User: The binder covers a patch made mostly of beta strands on its target, the cytotoxic translational repressor of a toxin-antitoxin stability system from Verrucomicrobiota. What does that surface offer?

Target sequence: MSDRRRHYESHLSSAAAAFVIGLPRCKQRLVLDLADQLAAHPFQVSDYRETDAAGRMVENLLCDGYLFSYWVDHASREVRITDIIKI

Starting minibinder: SVREFLRRLAEEVERDFRAKGEDITGVVKLFLKGEVPKDIESSEAYGGLLIQLIKKVARAGKEGAKELAERAFKIIRERRRRVKEEMRKLQ

Predicted structure:
């Protein structure tokens, strides 16, 4: 069977989802596409890595005027986006 | 007034880090003086401060969030580049 462990999916936290819902439709599509790109490249080097209170390595990547904060859950093969901020 | 607003936000970030068990007072002082830390550990904490400031400024809708973000990422990327070069020289 093909190894599915290299296929990652994006997951938006409640806060990130609320941010997206509040955008115009065209921007919603753009941001969701960027989120999918994060999941397509789960091993990419982000702009800044920090450790949260739970000890997770949180990645911060500025993309097309949006700052994505996320962590990569390798056990579940998910890129878990915890925050999105328009810059 | 923008300078005083940034001072208040930096103090909030300092309290947020302290609540997580991290003391970043030293890098907050450097930021307020307009200085950049030289050592790797302080540079990482400085990056953390800048990221949280960017988030707070952007959420408040205040002027200057984009400029602060551009400064912060430039600093962070340059420090990462330097660290990579130093590691390469040790090989």
């Amino acid at each position: 069977m093909s190894d599915r462990r290299r296929h990652y999916e994006s997951h938006l936290s409640s806060a990130a989802a609320a941010f997206v819902i509040g955008l115009p439709r065209c921007k919603q599509r753009l941001v969701l596409d960027l989120a999918d790109q994060l999941a397509a490249h789960p091993f990419q080097v982000s702009d800044y890595r920090e450790t949260d209170a739970a000890g997770r390595m949180v990645e911060n990547l500025l993309c097309d005027g949006y700052l994505f904060s996320y962590w990569v859950d390798h056990a579940s093969r998910e890129v878990r986006i915890t925050d999105i901020i328009k810059i | 007034s923008v300078r005083e607003f940034l001072r208040r936000l930096a103090e909030e970030v300092e309290r947020d880090f302290r609540a997580k068990g991290e003391d970043i007072t030293g890098v907050v002082k450097l930021f307020l003086k307009g200085e950049v830390p030289k050592d790797i550990e302080s540079s990482e904490a400085y990056g953390g401060l800048l990221i949280q400031l960017i988030k707070k400024v952007a959420r408040a809708g205040k002027e200057g969030a984009k400029e602060l973000a551009e400064r912060a990422f430039k600093i962070i990327r340059e420090r990462r580049r330097r660290v990579k070069e130093e590691m390469r020289k040790l090989q």

Advisor: The target's strands present acidic Asp47 and Glu50, aromatic Tyr48, polar Asn60 and Ser69, and nonpolar Leu62, Leu67 and Ile85, with Ile87 in a loop. The 91-residue binder meets them with helices 3 and 4. All structures and binding effects here are computed, not measured in a laboratory.

User: Each step makes one replacement in the incumbent, the best binder so far. What does E44R do?

Advisor: It comes out ahead in the prediction and joins the incumbent. In helix 3, Glu44 makes a backbone hydrogen bond to the target's Tyr48, whereas Arg44 only grazes that residue, and binder Ile76 loses its contact with it. These contacts don't explain the gain, though a positive charge may suit this acidic patch.

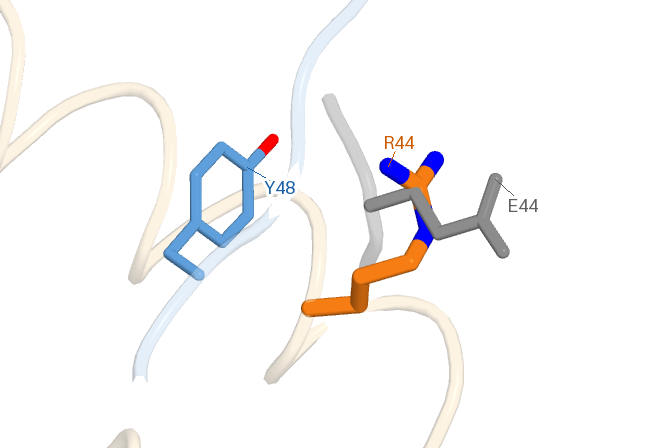
E44R beside target Tyr48, with the old side chain gray, the new one orange and target residues blue. The close-ups each come from a single predicted structure, whose polar contacts are dashed; the text goes by what most predictions agree on, which may be fewer bonds.

User: What about I51Y, also in helix 3?

Advisor: That comes out behind in the prediction, so Ile51 stays. Isoleucine rests against the target's Tyr48 and Asn60, but with tyrosine the binder has no reliable placement. The ring is probably too bulky for this space.

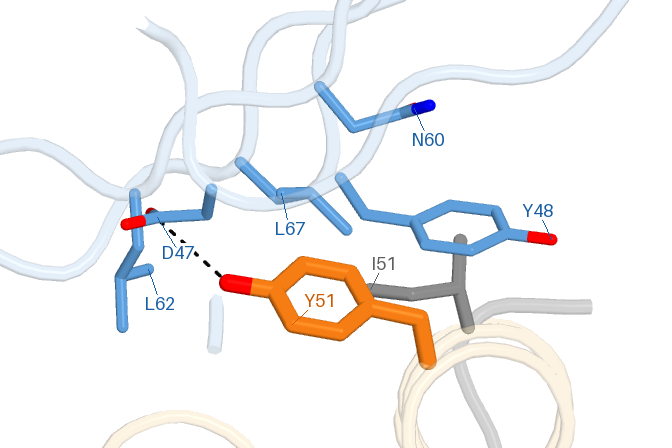
I51Y with target Asp47, Tyr48, Asn60, Leu62 and Leu67.

User: And A58I?

Advisor: The prediction puts it far behind. Ala58, further along helix 3, just brushes the target's Ile85, and isoleucine leaves the binding arrangement uncertain. A light contact need not mean spare room: a branched side chain may force the surfaces apart.

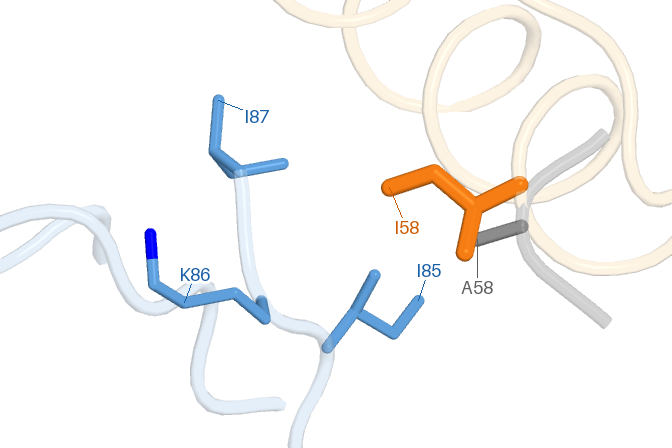
A58I with target Ile85, Lys86 and Ile87.

User: How does K66R fare in helix 4?

Advisor: It comes out level, and the incumbent keeps Lys66. Lysine lies against the target's Ile87, while arginine touches it only lightly, suggesting that little depends on this contact.

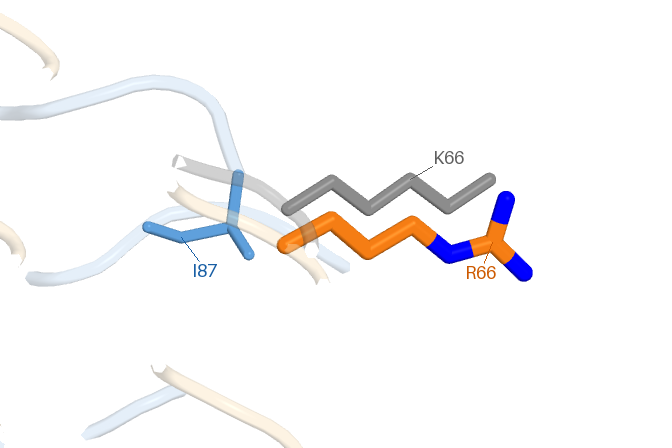
K66R beside target Ile87.

User: What happens with R77E?

Advisor: It falls behind in the prediction. Arg77 in helix 4 forms a salt bridge with the target's Asp47, whereas glutamate finds no lasting partner. Reversing the charge plausibly turns attraction into repulsion, and Arg77 remains.

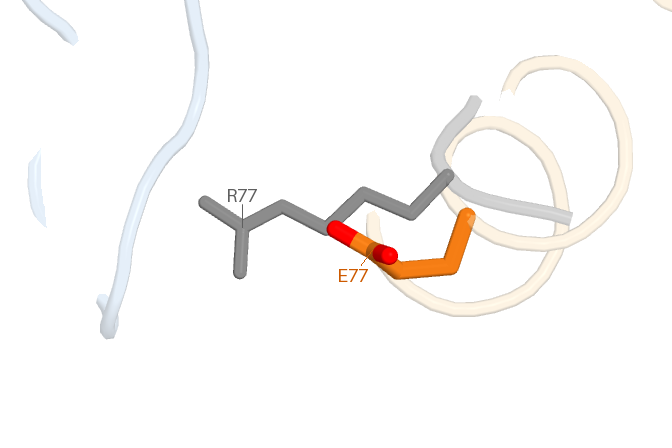
R77E with the old binder overlaid on the new pose and no target residue near enough to draw.

User: And R80D, one turn along?

Advisor: This also comes out behind. Arg80 skims the target's Val45, Ser46 and Asp47, and with aspartate no dependable pose emerges. A carboxylate near Asp47 is a likely cause.

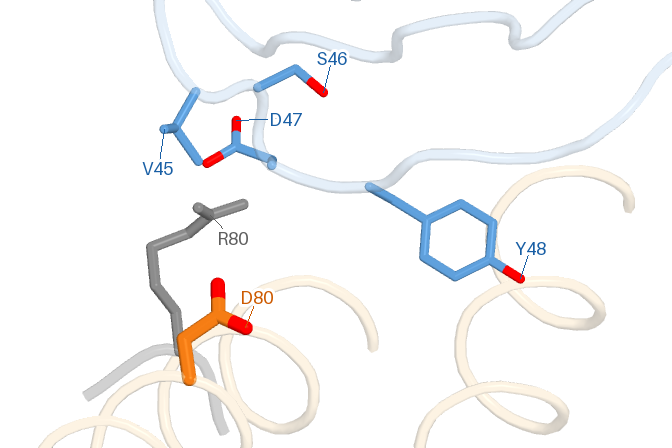
R80D with target Val45, Ser46, Asp47 and Tyr48.

User: Back in helix 3, what does K55Y do?

Advisor: It lands far behind in the prediction. Lys55 forms a salt bridge with the target's Glu50, hydrogen-bonds to Asn60 and Ser69, and lies against Leu67 and Ile85. With tyrosine, the model cannot place the binder with confidence. A rigid, neutral ring presumably cannot stand in for a flexible carbon chain with a charged tip.

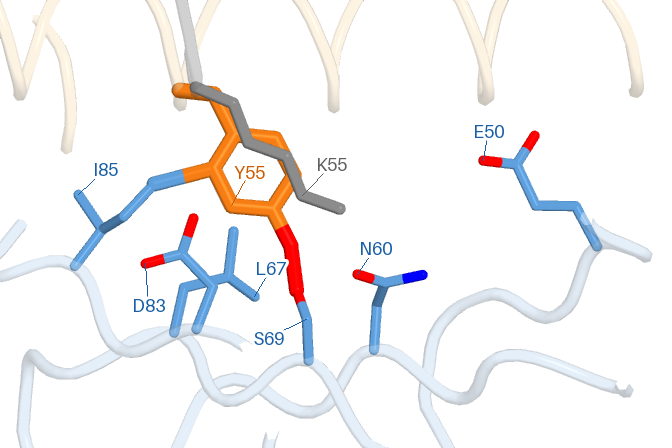
K55Y with target Glu50, Asn60, Leu67, Ser69, Asp83 and Ile85.

User: How about R80K?

Advisor: The two come out about even, so Arg80 stays. Lysine turns arginine's glancing contacts into a salt bridge with the target's Asp47. Both are positive, which may be why the new pairing brings no clear predicted benefit.

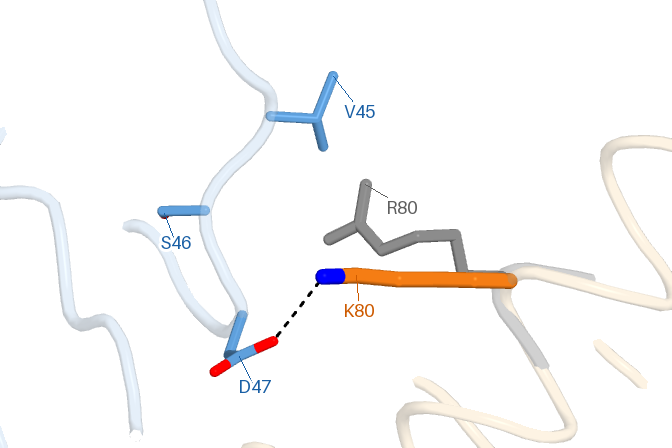
R80K near target Val45, Ser46 and Asp47, with the old binder overlaid on the new pose.

User: What does I54V change?

Advisor: Very little: it is level in the prediction and is not kept. At this helix 3 position, both side chains only just reach the target's Leu67 and Ile87, so losing one carbon appears to cost little.

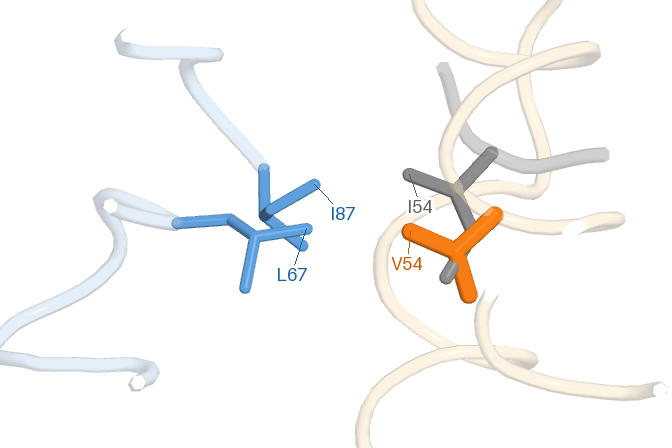
I54V with target Leu67 and Ile87.

User: And G47L?

Advisor: It comes out ahead and is carried forward. Gly47 in helix 3 hardly meets the target's Tyr48, but leucine settles against it, and binder Arg44 now does too. Covering the aromatic ring probably helps, and leucine also favors a helix more than glycine does.

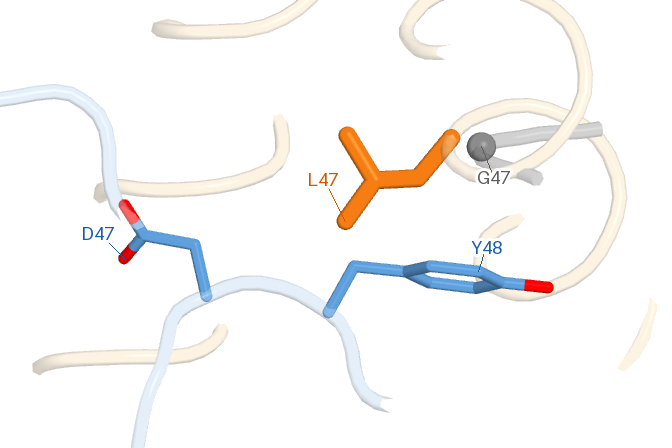
G47L with target Asp47 and Tyr48.

User: What about G48W, next door?

Advisor: The prediction leaves it far behind, and Gly48 stays. Glycine makes slight contact with the target's Tyr48, while tryptophan presses against it and hydrogen-bonds to Glu50. The added contacts don't account for the loss. Perhaps the large ring prevents the helix from seating well.

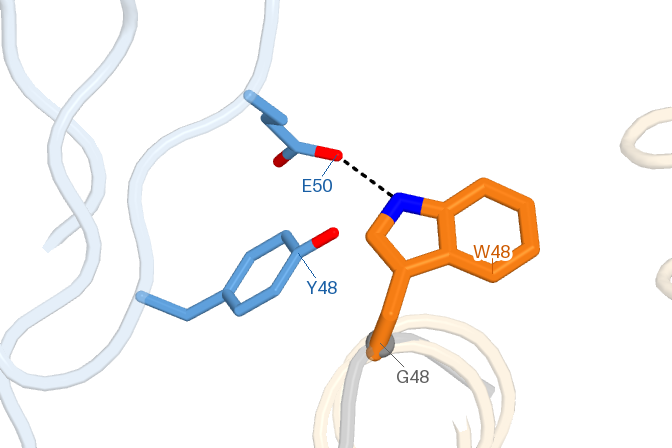
G48W with target Tyr48 and Glu50.

User: How does R59E turn out?

Advisor: It comes out behind. Arg59 in helix 3 pairs with the target's Asp83, and glutamate holds no consistent contact. Binder Lys55 also loses its links to the target's Glu50 and Asn60, while binder Lys20 picks up Glu50. The charge reversal seems to disturb the wider polar network, and Arg59 is retained.

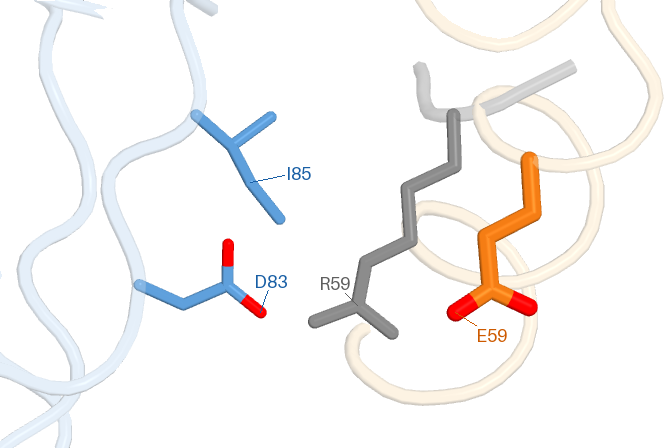
R59E with target Asp83 and Ile85.

User: And Q52M?

Advisor: This comes out far ahead in the prediction and becomes the incumbent. Gln52 in helix 3 hydrogen-bonds to the target's Glu50, whereas methionine lies against that residue. An exposed hydrogen bond competes with water, so a flexible nonpolar chain may gain more by burying surface, though the contacts alone don't explain so large a gain.

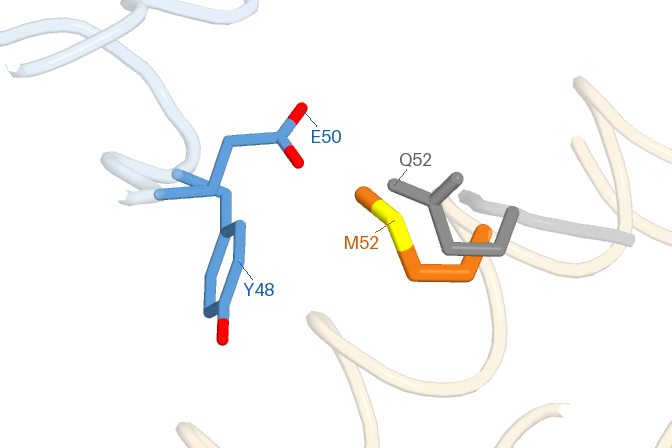
Q52M with target Tyr48 and Glu50.

User: What does R80Y do?

Advisor: It moves ahead in the prediction and is kept. By now Arg80 has a salt bridge to the target's Asp47 and a hydrogen bond to the Leu62 backbone. Tyrosine hydrogen-bonds to both and lays its ring against them. With aspartate behind and lysine level, the inference is that this site welcomes a hydrogen-bond donor with a broad nonpolar face, and needs no positive charge.

The pose also shifts, which may contribute. Binder Ile51 gains contact with target Asp47, and binder Ile54 with Leu67 and Ile85. Binder Lys20, Met52 and Lys55 lose their contacts with the target's Thr51 backbone, Glu50 and Ile85, respectively.

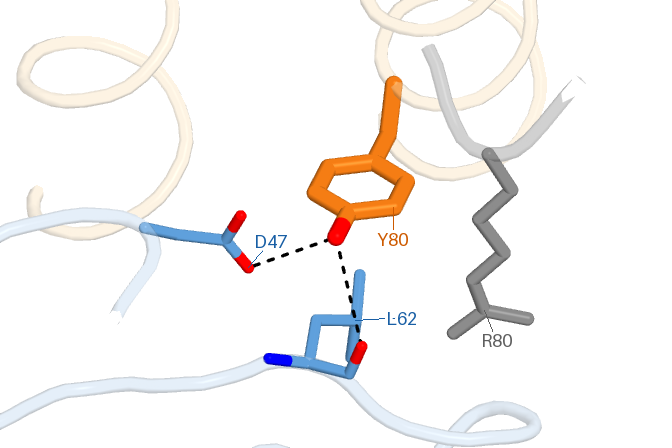
R80Y with target Asp47 and Leu62, the old binder overlaid on the new pose.

User: How does R77H compare?

Advisor: It comes out level, leaving Arg77 in place. In the shifted pose, arginine rests on the target's Ile87 and hydrogen-bonds to its backbone, but sits near the positive Lys86. Histidine keeps only the packing, so losing the bond and relieving the repulsion may cancel out.

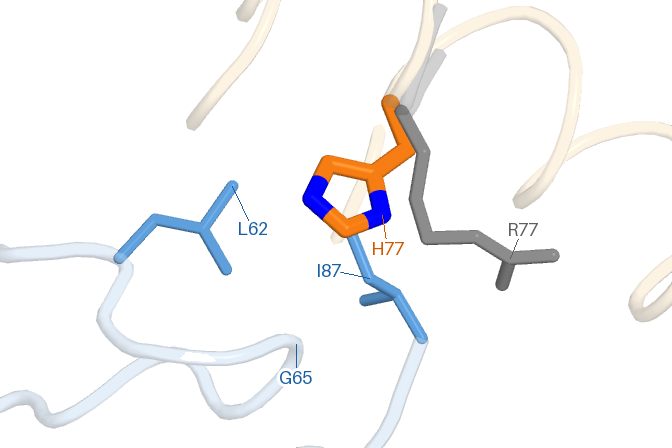
R77H with target Leu62, Gly65 and Ile87.

User: And K55R?

Advisor: The prediction is essentially a tie, and Lys55 stays. Arginine preserves the salt bridge to the target's Glu50 and the hydrogen bond to Asn60, though not the contact with Leu67. Given tyrosine's result, a long, positive side chain seems to be what counts.

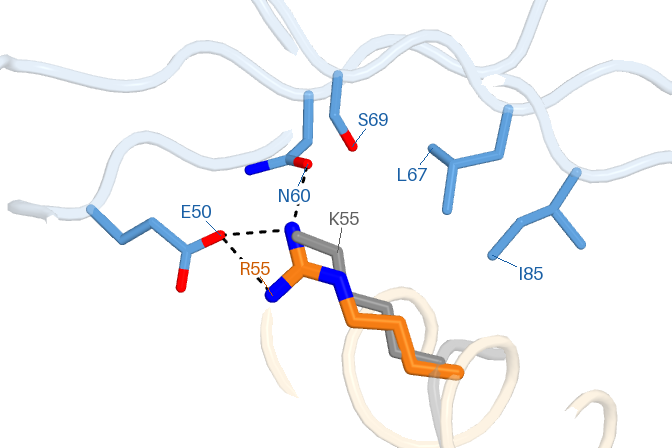
K55R with target Glu50, Asn60, Leu67, Ser69 and Ile85.

User: Which design is best overall?

Advisor: The one carrying E44R, G47L, Q52M and R80Y. It comes out far ahead of the start in the prediction, with a confidently modelled interface.

Final sequence: SVREFLRRLAEEVERDFRAKGEDITGVVKLFLKGEVPKDIESSRAYLGLLIMLIKKVARAGKEGAKELAERAFKIIRERYRRVKEEMRKLQ

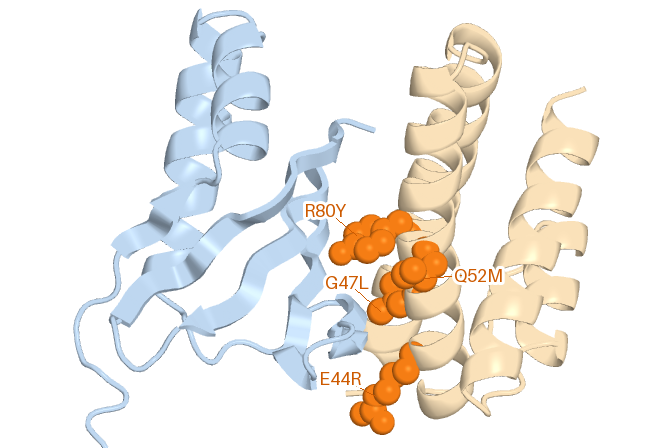
The final complex, with the target pale blue, the binder pale orange and side chains that differ from the start as orange spheres.

User: So what does this target want from a binder?

Advisor: The predictions favor nonpolar cover for its strands, combined with well-placed partners for its acidic residues. In the final model, binder Phe17, Ile51 and Met52 cover the target's Tyr48. Binder Ile51, Ile54 and Ala58 span the target's Leu67, Ile85 and Ile87, with binder Phe73 and Arg77 also against Ile87. Arg44 and Leu47 each help when introduced, although neither is among the binder's main final contacts.

Binder position 55 does best with lysine or arginine, reaching the target's Glu50 and Asn60, while position 52 favors methionine over glutamine. Position 80 favors tyrosine against the target's Asp47 and Leu62, with binder Lys84 supplying a salt bridge to Asp47.

The predictions argue against acidic side chains at binder positions 59, 77 and 80, large rings at 48, 51 and 55, and a bulky branched residue in place of Ala58.